A nanobody against a bacterial DNA alkylation repair enzyme

The surface this nanobody covers on its target, a bacterial DNA alkylation repair enzyme, is mostly helical and rich in glutamate, with an exposed phenylalanine among the charges. All structures here are modeled, so every effect on binding is a prediction rather than a measurement.

Target sequence: MPTVNEVMHLLEEHQSPSTKKTLMVHGAREPFFGVKVGDMKAIMKTLKIKKDHQLALDLYATGNSDAMYFAGLIADEKKVTKAELKQWLKAAYWYMLYDFTVPWLAAESPFGEELGLEWIDSPEENIASAGWATLSNWMHLQSNDRLNLALYQSLLERVQKNIHQAQNRVRYTMNGFIIALGTQLPELTERCIEVSENLGKIEVNMGGTSCKVPDAGEYIFKIQEMGRIGKKKKMARC

Starting nanobody: DVQLQASGGGSVQAGGSLRLSCVASQNIFSRHIAGWYRQVPGSQRERVALISRRYTSIAGSVEGRFTISRDNAKNSIYLQMNNLKPEDSAVYYCRAYKNGVYWGQGTQVTVSS

A model of the two together, with the target as the first chain:
């Protein structure tokens, strides 16, 4: 069984100064090494880790951003508890953790919709942002007959009403929710495009990065043109 | 509440062109999503083209041959169909979304080889 120290050692061996600089521009802070996701996946292969939930908990507890991301990749969605997900979210200090790592795991667990709905009501930016991301990932994973159409329609109207006054990262993940909904539930595709057009440009401060906020209506139109509306994913984690 | 009237269908030889028109009873196309669908007997209606306030989309099967456009003064959308093929033969329907879906009456397009 790999240990925390073995994983931390291998992560440190794969540190990249250029990767570290890029991650700091995106908001990562010490402690972390600056490890590429591809190298993390190579470490998983070298150590023969498929899922190891206790190791994931121990790595996340280090507070090292690379270890926390790696923990998300190896966590067992069948063993994770609601309490663990809430604790991981509270400790998620930058958007790779609270918009991606935690929402991916939450959405793959049985608790994704419940937690997403709870989290979107939070006044804290990281928690609310994670909530919208979690619901987006949930829709990509669940068959449409398990999704309450009226619920998601009401959430869409809430996004239209509130997105321009939401906190910065919440605006980003609310926009992602419009995209997920419009691409996953055909009954709401046209409404999502109308909402995007009514809202206009969604302003999000992306820092010094070259990342852009996608135009939700344009994205949904392109997916529809490709004939991919309703196409589900097998997993959220990448 | 909203009525849509499609017209412009007919018979044409392969390689020919037709222009379909859809007139709305209200000013709907300047703000709301609309489009053209087609159906052969025994099949579901398939999307051909969509138009929104800012965007258009054309199905891959007709890309480069069909164009959707709008004339807000006439409360109309159009489907320009060029280089028609026998597989384009179908009943064509216009459709609009305004707090729900509205369909026009179909117009038959028949392309002979």
């Amino acid at each position: 069984m790999p240990t925390v120290n073995e994983v931390m050692h291998l992560l440190e061996e794969h540190q990249s100064p250029s990767t570290k600089k890029t991650l700091m521009v995106h908001g990562a802070r010490e402690p972390f090494f600056g490890v590429k996701v591809g190298d993390m996946k190579a470490i998983m292969k070298t150590l023969k880790i498929k899922k190891d939930h206790q190791l994931a908990l121990d790595l996340y507890a280090t507070g090292n951003s690379d270890a926390m991301y790696f923990a998300g990749l190896i966590a067992d969605e069948k063993k994770v508890t609601k309490a663990e997900l809430k604790q991981w979210l509270k400790a998620a200090y930058w958007y790779m953790l609270y918009d991606f790592t935690v929402p991916w795991l939450a959405a793959e667990s049985p608790f994704g919709e419940e937690l997403g709905l709870e989290w979107i009501d939070s006044p804290e930016e990281n928690i609310a942002s994670a909530g919208w991301a979690t619901l987006s990932n949930w829709m990509h994973l669940q068959s449409n007959d398990r999704l309450n159409l009226a619920l998601y329609q009401s959430l869409l109207e809430r996004v239209q009403k509130n997105i321009h006054q939401a906190q910065n990262r919440v605006r980003y993940t609310m926009n992602g929710f419009i995209i997920a909904l419009g691409t996953q539930l055909p009954e709401l595709t046209e409404r999502c495009i109308e909402v995007s057009e009514n809202l206009g440009k969604i302003e999000v401060n992306m820092g010094g990065t070259s990342c852009k906020v996608p135009d939700a209506g344009e994205y949904i139109f392109k997916i529809q043109e490709m004939g991919r509306i309703g196409k589900k994913k097998k997993m959220a984690r990448c | 509440d909203v009525q849509l009237q499609a017209s412009g269908g007919g018979s044409v030889q392969a390689g020919g062109s037709l222009r379909l028109s859809c007139v709305a009873s209200q000013n709907i196309f300047s703000r709301h999503i609309a489009g053209w669908y087609r159906q052969v007997p025994g099949s579901q209606r398939e999307r051909v083209a969509l138009i929104s306030r800012r965007y258009t989309s054309i199905a891959g099967s007709v890309e480069g041959r069909f164009t959707i456009s709008r004339d807000n003064a006439k409360n109309s959308i159009y489907l320009q169909m060029n280089n028609l093929k026998p597989e384009d033969s179908a009943v064509y329907y216009c459709r609009a979304y305004k707090n729900g879906v509205y369909w026009g009456q179909g117009t038959q397009v028949t392309v002979s080889s």

Residues are numbered sequentially along each chain, not by an antibody scheme. Each step mutates the nanobody and compares it with the parent, the best design so far.

1. Does Arg53Tyr + Tyr55Lys + Arg95His make a better binder? No, it is predicted to be far poorer. In the parent, CDR2's Arg53 lies against the target's Glu197, Tyr55 covers Phe221 and hydrogen-bonds to Asp215, and CDR3's Arg95 forms a salt bridge with Glu190. The variant has no reliable pose. Losing arginines that face acids is a plausible cause, though the mutations cannot be separated.

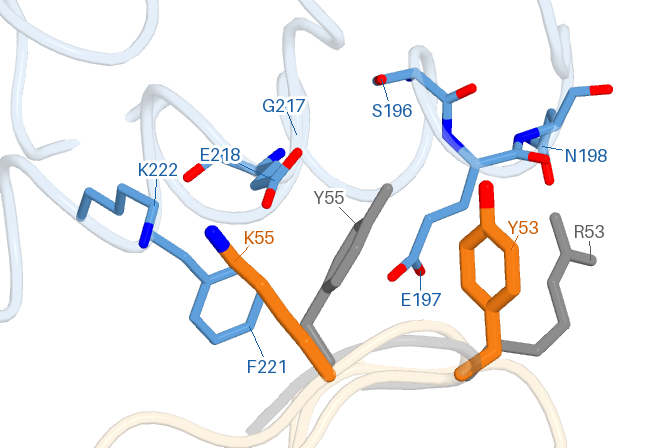
Tyr55Lys and Arg53Tyr laid onto the parent's pose near Glu197, Glu218 and Phe221, with old side chains gray, new ones orange and target residues blue. In every panel, a dashed line is a polar contact in that particular model; the text counts only contacts that most of the models share.

2. Does Leu50His + Thr56Lys make the association less stable? No, predicted stability is about the same, and the parent stays. In CDR2, His50 keeps leucine's contact with the target's Phe221 and hydrogen-bonds to Gln224, which leucine simply rested against. Thr56 only grazed Phe221, and Lys56 finds no lasting partner, so its charge probably adds little.

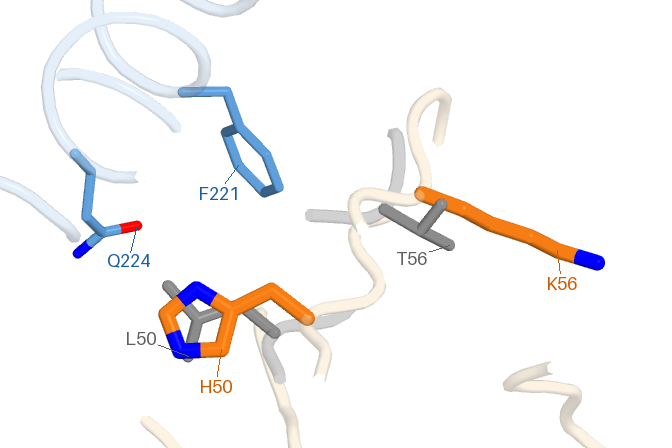
Leu50His and Thr56Lys near the target's Phe221 and Gln224.

3. What does Ser57Asn + Ile58His do to binding? It is predicted to enhance it, and both CDR2 mutations carry forward. Ser57 sat against the target's Phe221 and Glu225. Asparagine stays beside Glu225 and hydrogen-bonds to Gln224, perhaps helped by its longer reach, while position 58 remains marginal. Elsewhere in the nanobody, Arg53's backbone gains a hydrogen bond to Glu197, and Leu50 loses touch with Gln224.

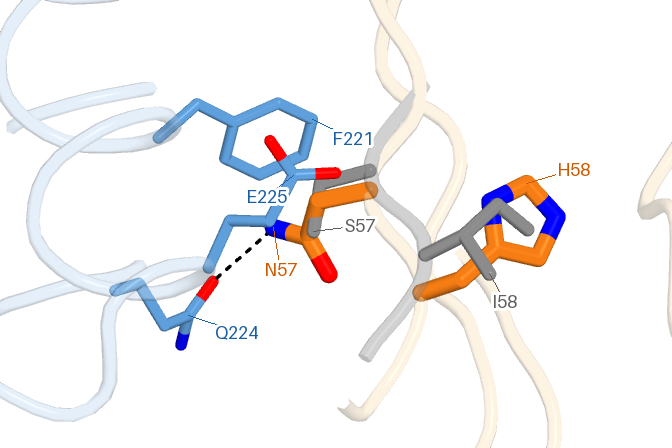
Ser57Asn and Ile58His beside the target's Phe221, Gln224 and Glu225.

4. Is Leu50Tyr + Arg53Tyr a gain-of-binding variant? No, it is expected to lose heavily. The parent's Leu50 rests on the target's Phe221, while Arg53 hydrogen-bonds to Glu197 and Asn198. The variant cannot be placed with confidence. Tyrosine may crowd position 50, or serve poorly where a flexible, positive side chain met an acid.

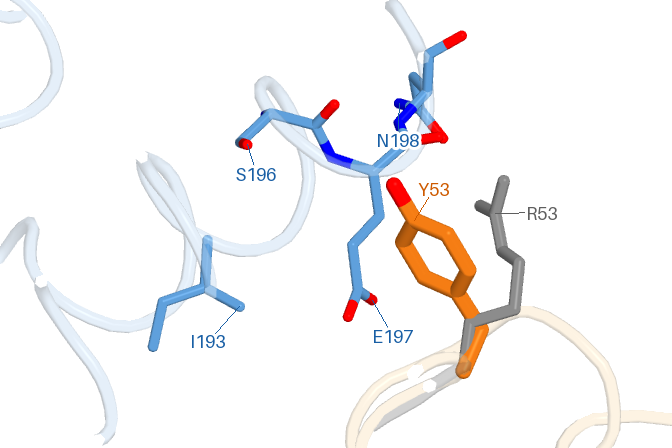
Arg53Tyr laid onto the parent's pose near the target's Glu197 and Asn198.

5. Is the His58Val + Tyr97Glu version a better binder than the parent? Yes, the prediction favors it, and it becomes the parent. Val58 gives up a faint contact with the target's Glu225. In CDR3, Tyr97 lay across Glu190, Arg191 and Glu194, whereas Glu97 touches only Arg191, whose positive charge may suit it. Hydrogen bonds also shift: the nanobody's Arg47 and Asn57 lose theirs to Gln224, while new ones join Ile33's backbone to Glu194, framework Tyr37 to Glu190, and framework Arg47 to Pro186's backbone. The benefit may come from this resettling.

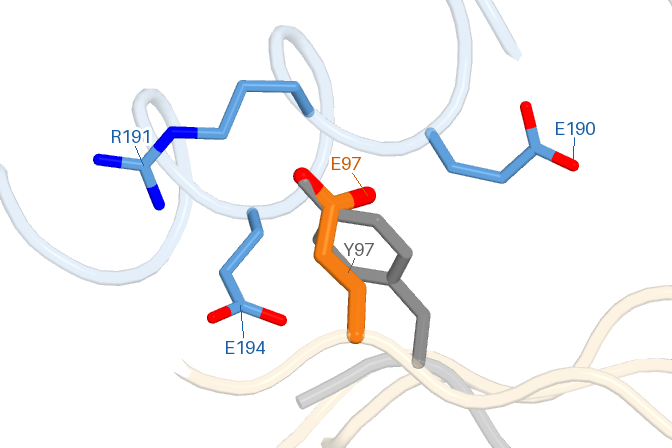
Tyr97Glu beside the target's Glu190, Arg191 and Glu194.

6. Does Arg54Lys + Arg95Ile destabilize the complex? Yes, the modeled association is much less stable. In the parent, CDR2's Arg54 lies along the target's Glu197 and forms a salt bridge with Asp215, while Arg95 pairs with Glu190. No dependable pose emerges for the variant. Lysine keeps the charge but lacks arginine's broad hydrogen-bonding head, and isoleucine cannot form a salt bridge; either could matter.

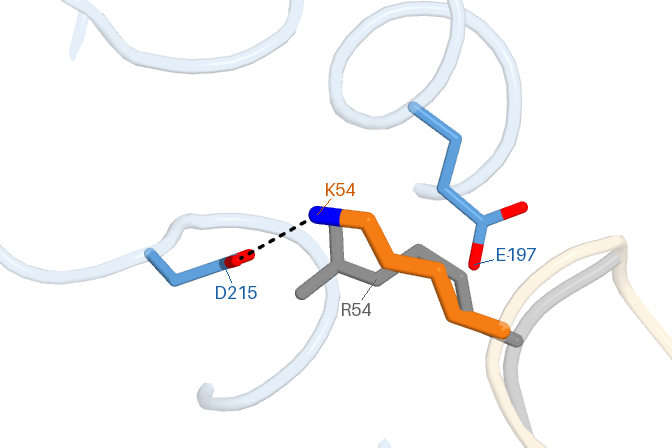
Arg54Lys near the target's Glu197 and Asp215.

7. How does Ile33Val + Thr56Ser affect binding? It enhances predicted binding, and both mutations are kept. In CDR1, Val33 nestles against the target's Glu190, Ile193 and Glu194 as isoleucine did, retaining the backbone hydrogen bond to Glu194. Ser56, like threonine, only brushes Phe221. Each side chain is one carbon smaller, but the unchanged contacts do not explain the gain.

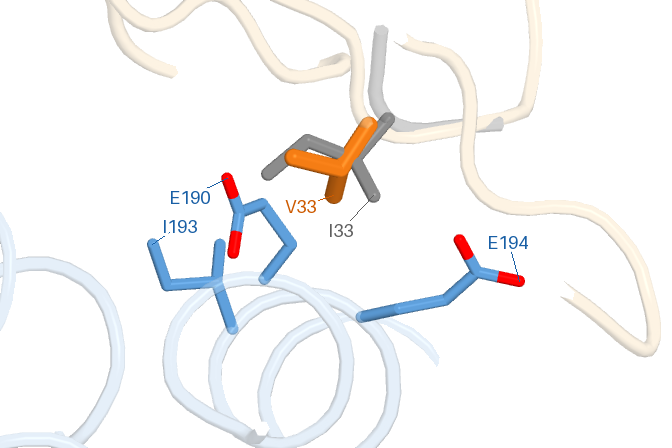
Ile33Val against the target's Glu190, Ile193 and Glu194.

8. Should Ile51Phe + Glu97Asp count as a gain of binding? No, the computed loss is large. CDR2 position 51 hardly meets the target's Phe221 before or after. Glu97 lay against Arg191, but the shorter aspartate only skims it and the neighboring glutamates. Val33 loses its hydrogen bond to Glu194 and Arg47 its bond to Gln224, although Asn57 gains one to Gln224. Lost reach at 97 or added bulk at 51 may unsettle the fit.

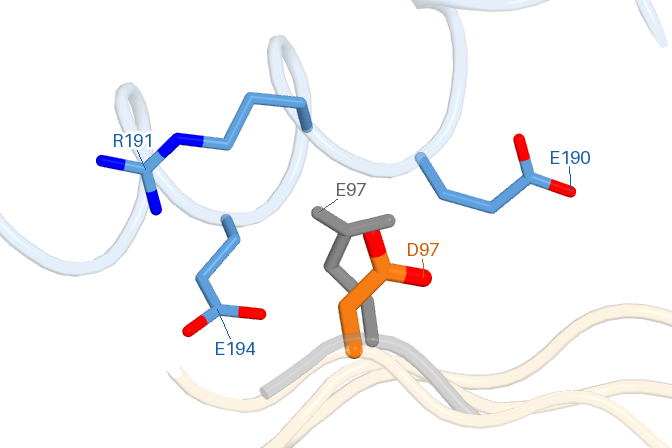
Glu97Asp near the target's Glu190, Arg191 and Glu194.

9. Does Arg54Tyr + Arg95Val give a better binder? No, a far poorer one is predicted, with no trustworthy pose. Neither neutral replacement can reproduce the parent's salt bridges, from Arg54 to the target's Asp215 and from Arg95 to Glu190. As in step 6, the two positions change together, so their shares are unknown.

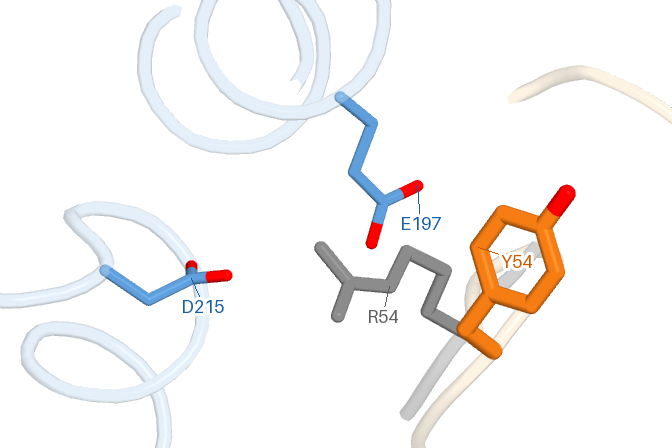
Arg54Tyr laid onto the parent's pose beside the target's Glu197 and Asp215.

10. Is the association less stable with Ile51Phe + Arg53Gln + Asn57Ser? Yes, much less, by prediction. Gln53 keeps its backbone hydrogen bond to the target's Glu197 but loses arginine's other contacts there. Ser57 still touches Phe221, without asparagine's hydrogen bond to that residue's backbone. Arg54 gains a backbone bond to Glu197, apparently too little to compensate. Phe51 remains peripheral, yet its presence here and in step 8 suggests it may disturb the loop.

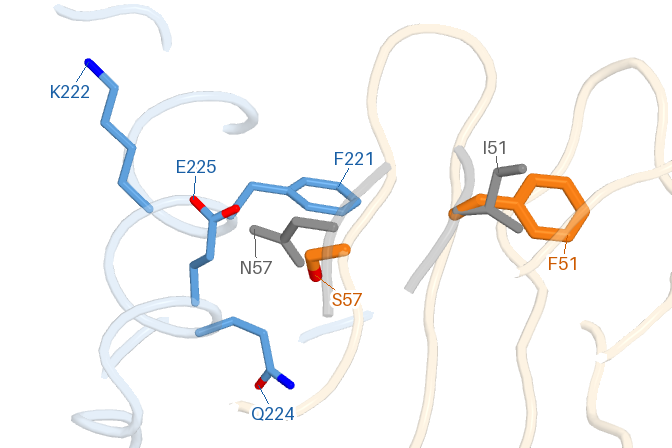
Asn57Ser and Ile51Phe near the target's Phe221, Gln224 and Glu225.

11. What happens to binding with Arg53His + Asn57Leu? It is predicted to be severely impaired, and the pose becomes uncertain. Histidine is shorter than arginine and mostly neutral, so it probably suits the target's Glu197 less well. Leucine could still touch Phe221, but its side chain cannot hydrogen-bond to that residue's backbone as Asn57 does.

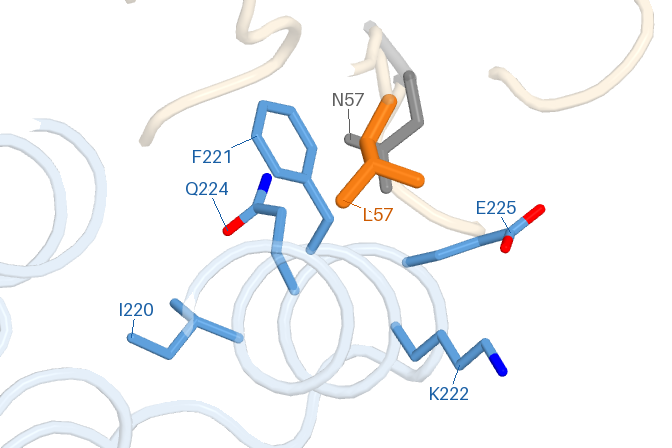
Asn57Leu laid onto the parent's pose near the target's Phe221, Gln224 and Glu225.

12. Is Ile51Val + Tyr55Phe + Ala59Leu a gain-of-binding variant? Yes, it gains predicted binding, and all three CDR2 mutations carry forward. Phe55 lies against the target's Glu218 and Phe221 just as tyrosine did. The hydroxyl had no hydrogen bond to the target in this parent, so the ring may suffice. Val51 stays marginal, Leu59 extends alanine's light touch on Gln224 to Glu225 and Gly227, and Arg47's backbone gains a hydrogen bond to Gln224. No single mutation can take the credit.

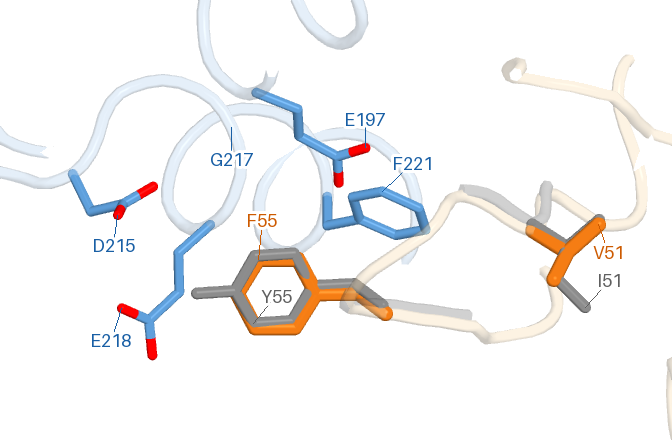
Tyr55Phe and Ile51Val near the target's Glu218 and Phe221.

13. Is the Val33Phe + Arg54His version a better binder? No, it is expected to be much poorer, and no convincing pose is found. Val33 fits against the target's Glu190, Ile193 and Glu194, where a ring may be too bulky. The parent's Arg54 now forms salt bridges with both Glu197 and Asp215, which histidine is unlikely to maintain.

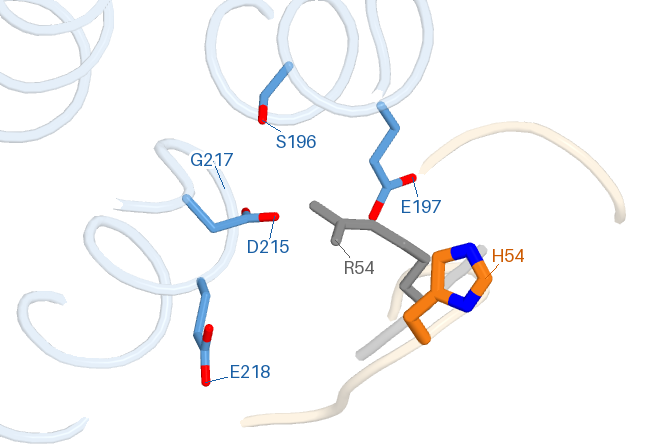
Arg54His laid onto the parent's pose near the target's Glu197 and Asp215.

14. Does Asn57His + Glu97Gln make the association less stable? Yes, computed stability falls sharply. His57 touches the target's Phe221 and Glu225 but loses the hydrogen bond to Phe221's backbone. Gln97 keeps glutamate's contacts with Glu190 and Arg191 and adds hydrogen bonds to Glu194 and Arg191's backbone, while Val33 loses its bond to Glu194. The new bonds apparently do not make up for the lost ones or for the missing charge beside Arg191.

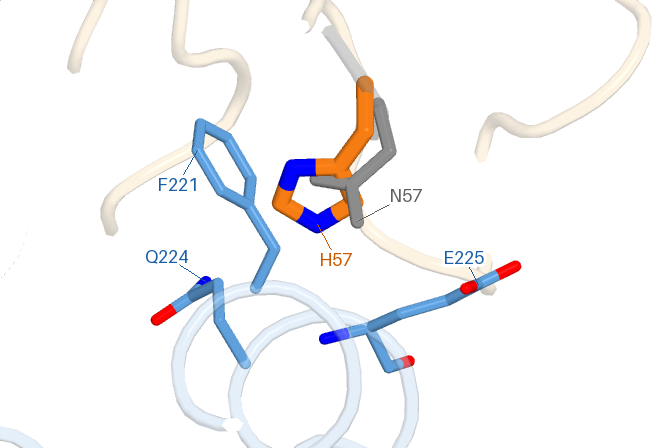
Asn57His beside the target's Phe221, Gln224 and Glu225.

15. What does Arg53His + Phe55Val do to binding? It greatly impairs predicted binding and leaves no reliable pose. The parent's Arg53 is hydrogen-bonded to the target's Glu197, and Phe55 covers Glu218 and Phe221. Valine offers much less surface than a ring, but histidine at 53 also accompanied the loss in step 11, so either may be responsible.

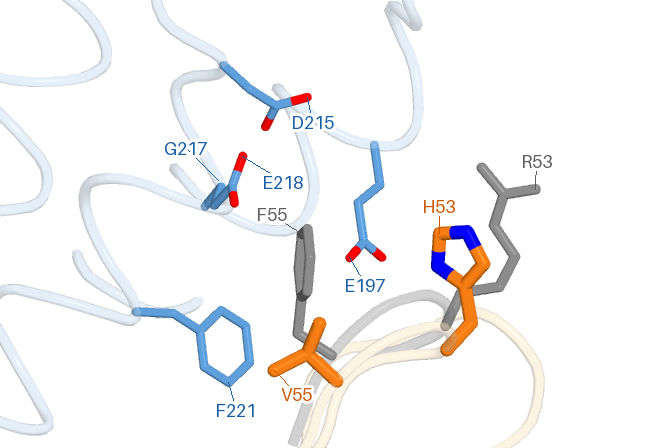
Phe55Val and Arg53His laid onto the parent's pose near the target's Glu197, Glu218 and Phe221.

The best design comes from step 12. It has a confidently modeled interface and is predicted to bind far better than the start, from which it differs by Ile33Val + Ile51Val + Tyr55Phe + Thr56Ser + Ser57Asn + Ile58Val + Ala59Leu + Tyr97Glu.

Final nanobody: DVQLQASGGGSVQAGGSLRLSCVASQNIFSRHVAGWYRQVPGSQRERVALVSRRFSNVLGSVEGRFTISRDNAKNSIYLQMNNLKPEDSAVYYCRAEKNGVYWGQGTQVTVSS

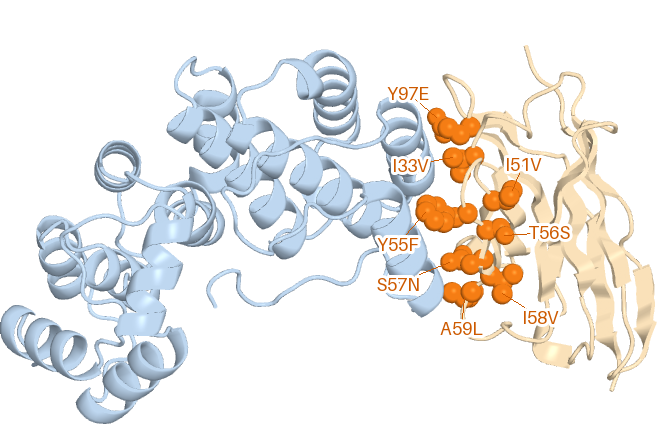
The whole final complex, with the target pale blue, the nanobody pale orange and side chains that differ from the start as orange spheres.

So what does this target want? The predictions favor nanobody arginines facing its acids: Arg53 and Arg54 at Glu197, Arg54 also at Asp215, and Arg95 at Glu190. Around the target's Phe221 they favor an aromatic ring at 55, leucine or histidine at 50, and asparagine at 57. They also favor a compact hydrophobic residue at 33 against Ile193, and glutamate at 97 beside Arg191. His32 and Ser52 add hydrogen bonds to Glu194 and Glu197, and framework Tyr37 and Arg47 engage Glu190, though none of these was varied.

The predictions argue against replacing arginine at 53, 54 or 95, placing large rings at 33 or 51 or tyrosine at 50, removing the ring at 55, and shortening or neutralizing Glu97. Because every mutation came with others, each of these preferences remains an inference.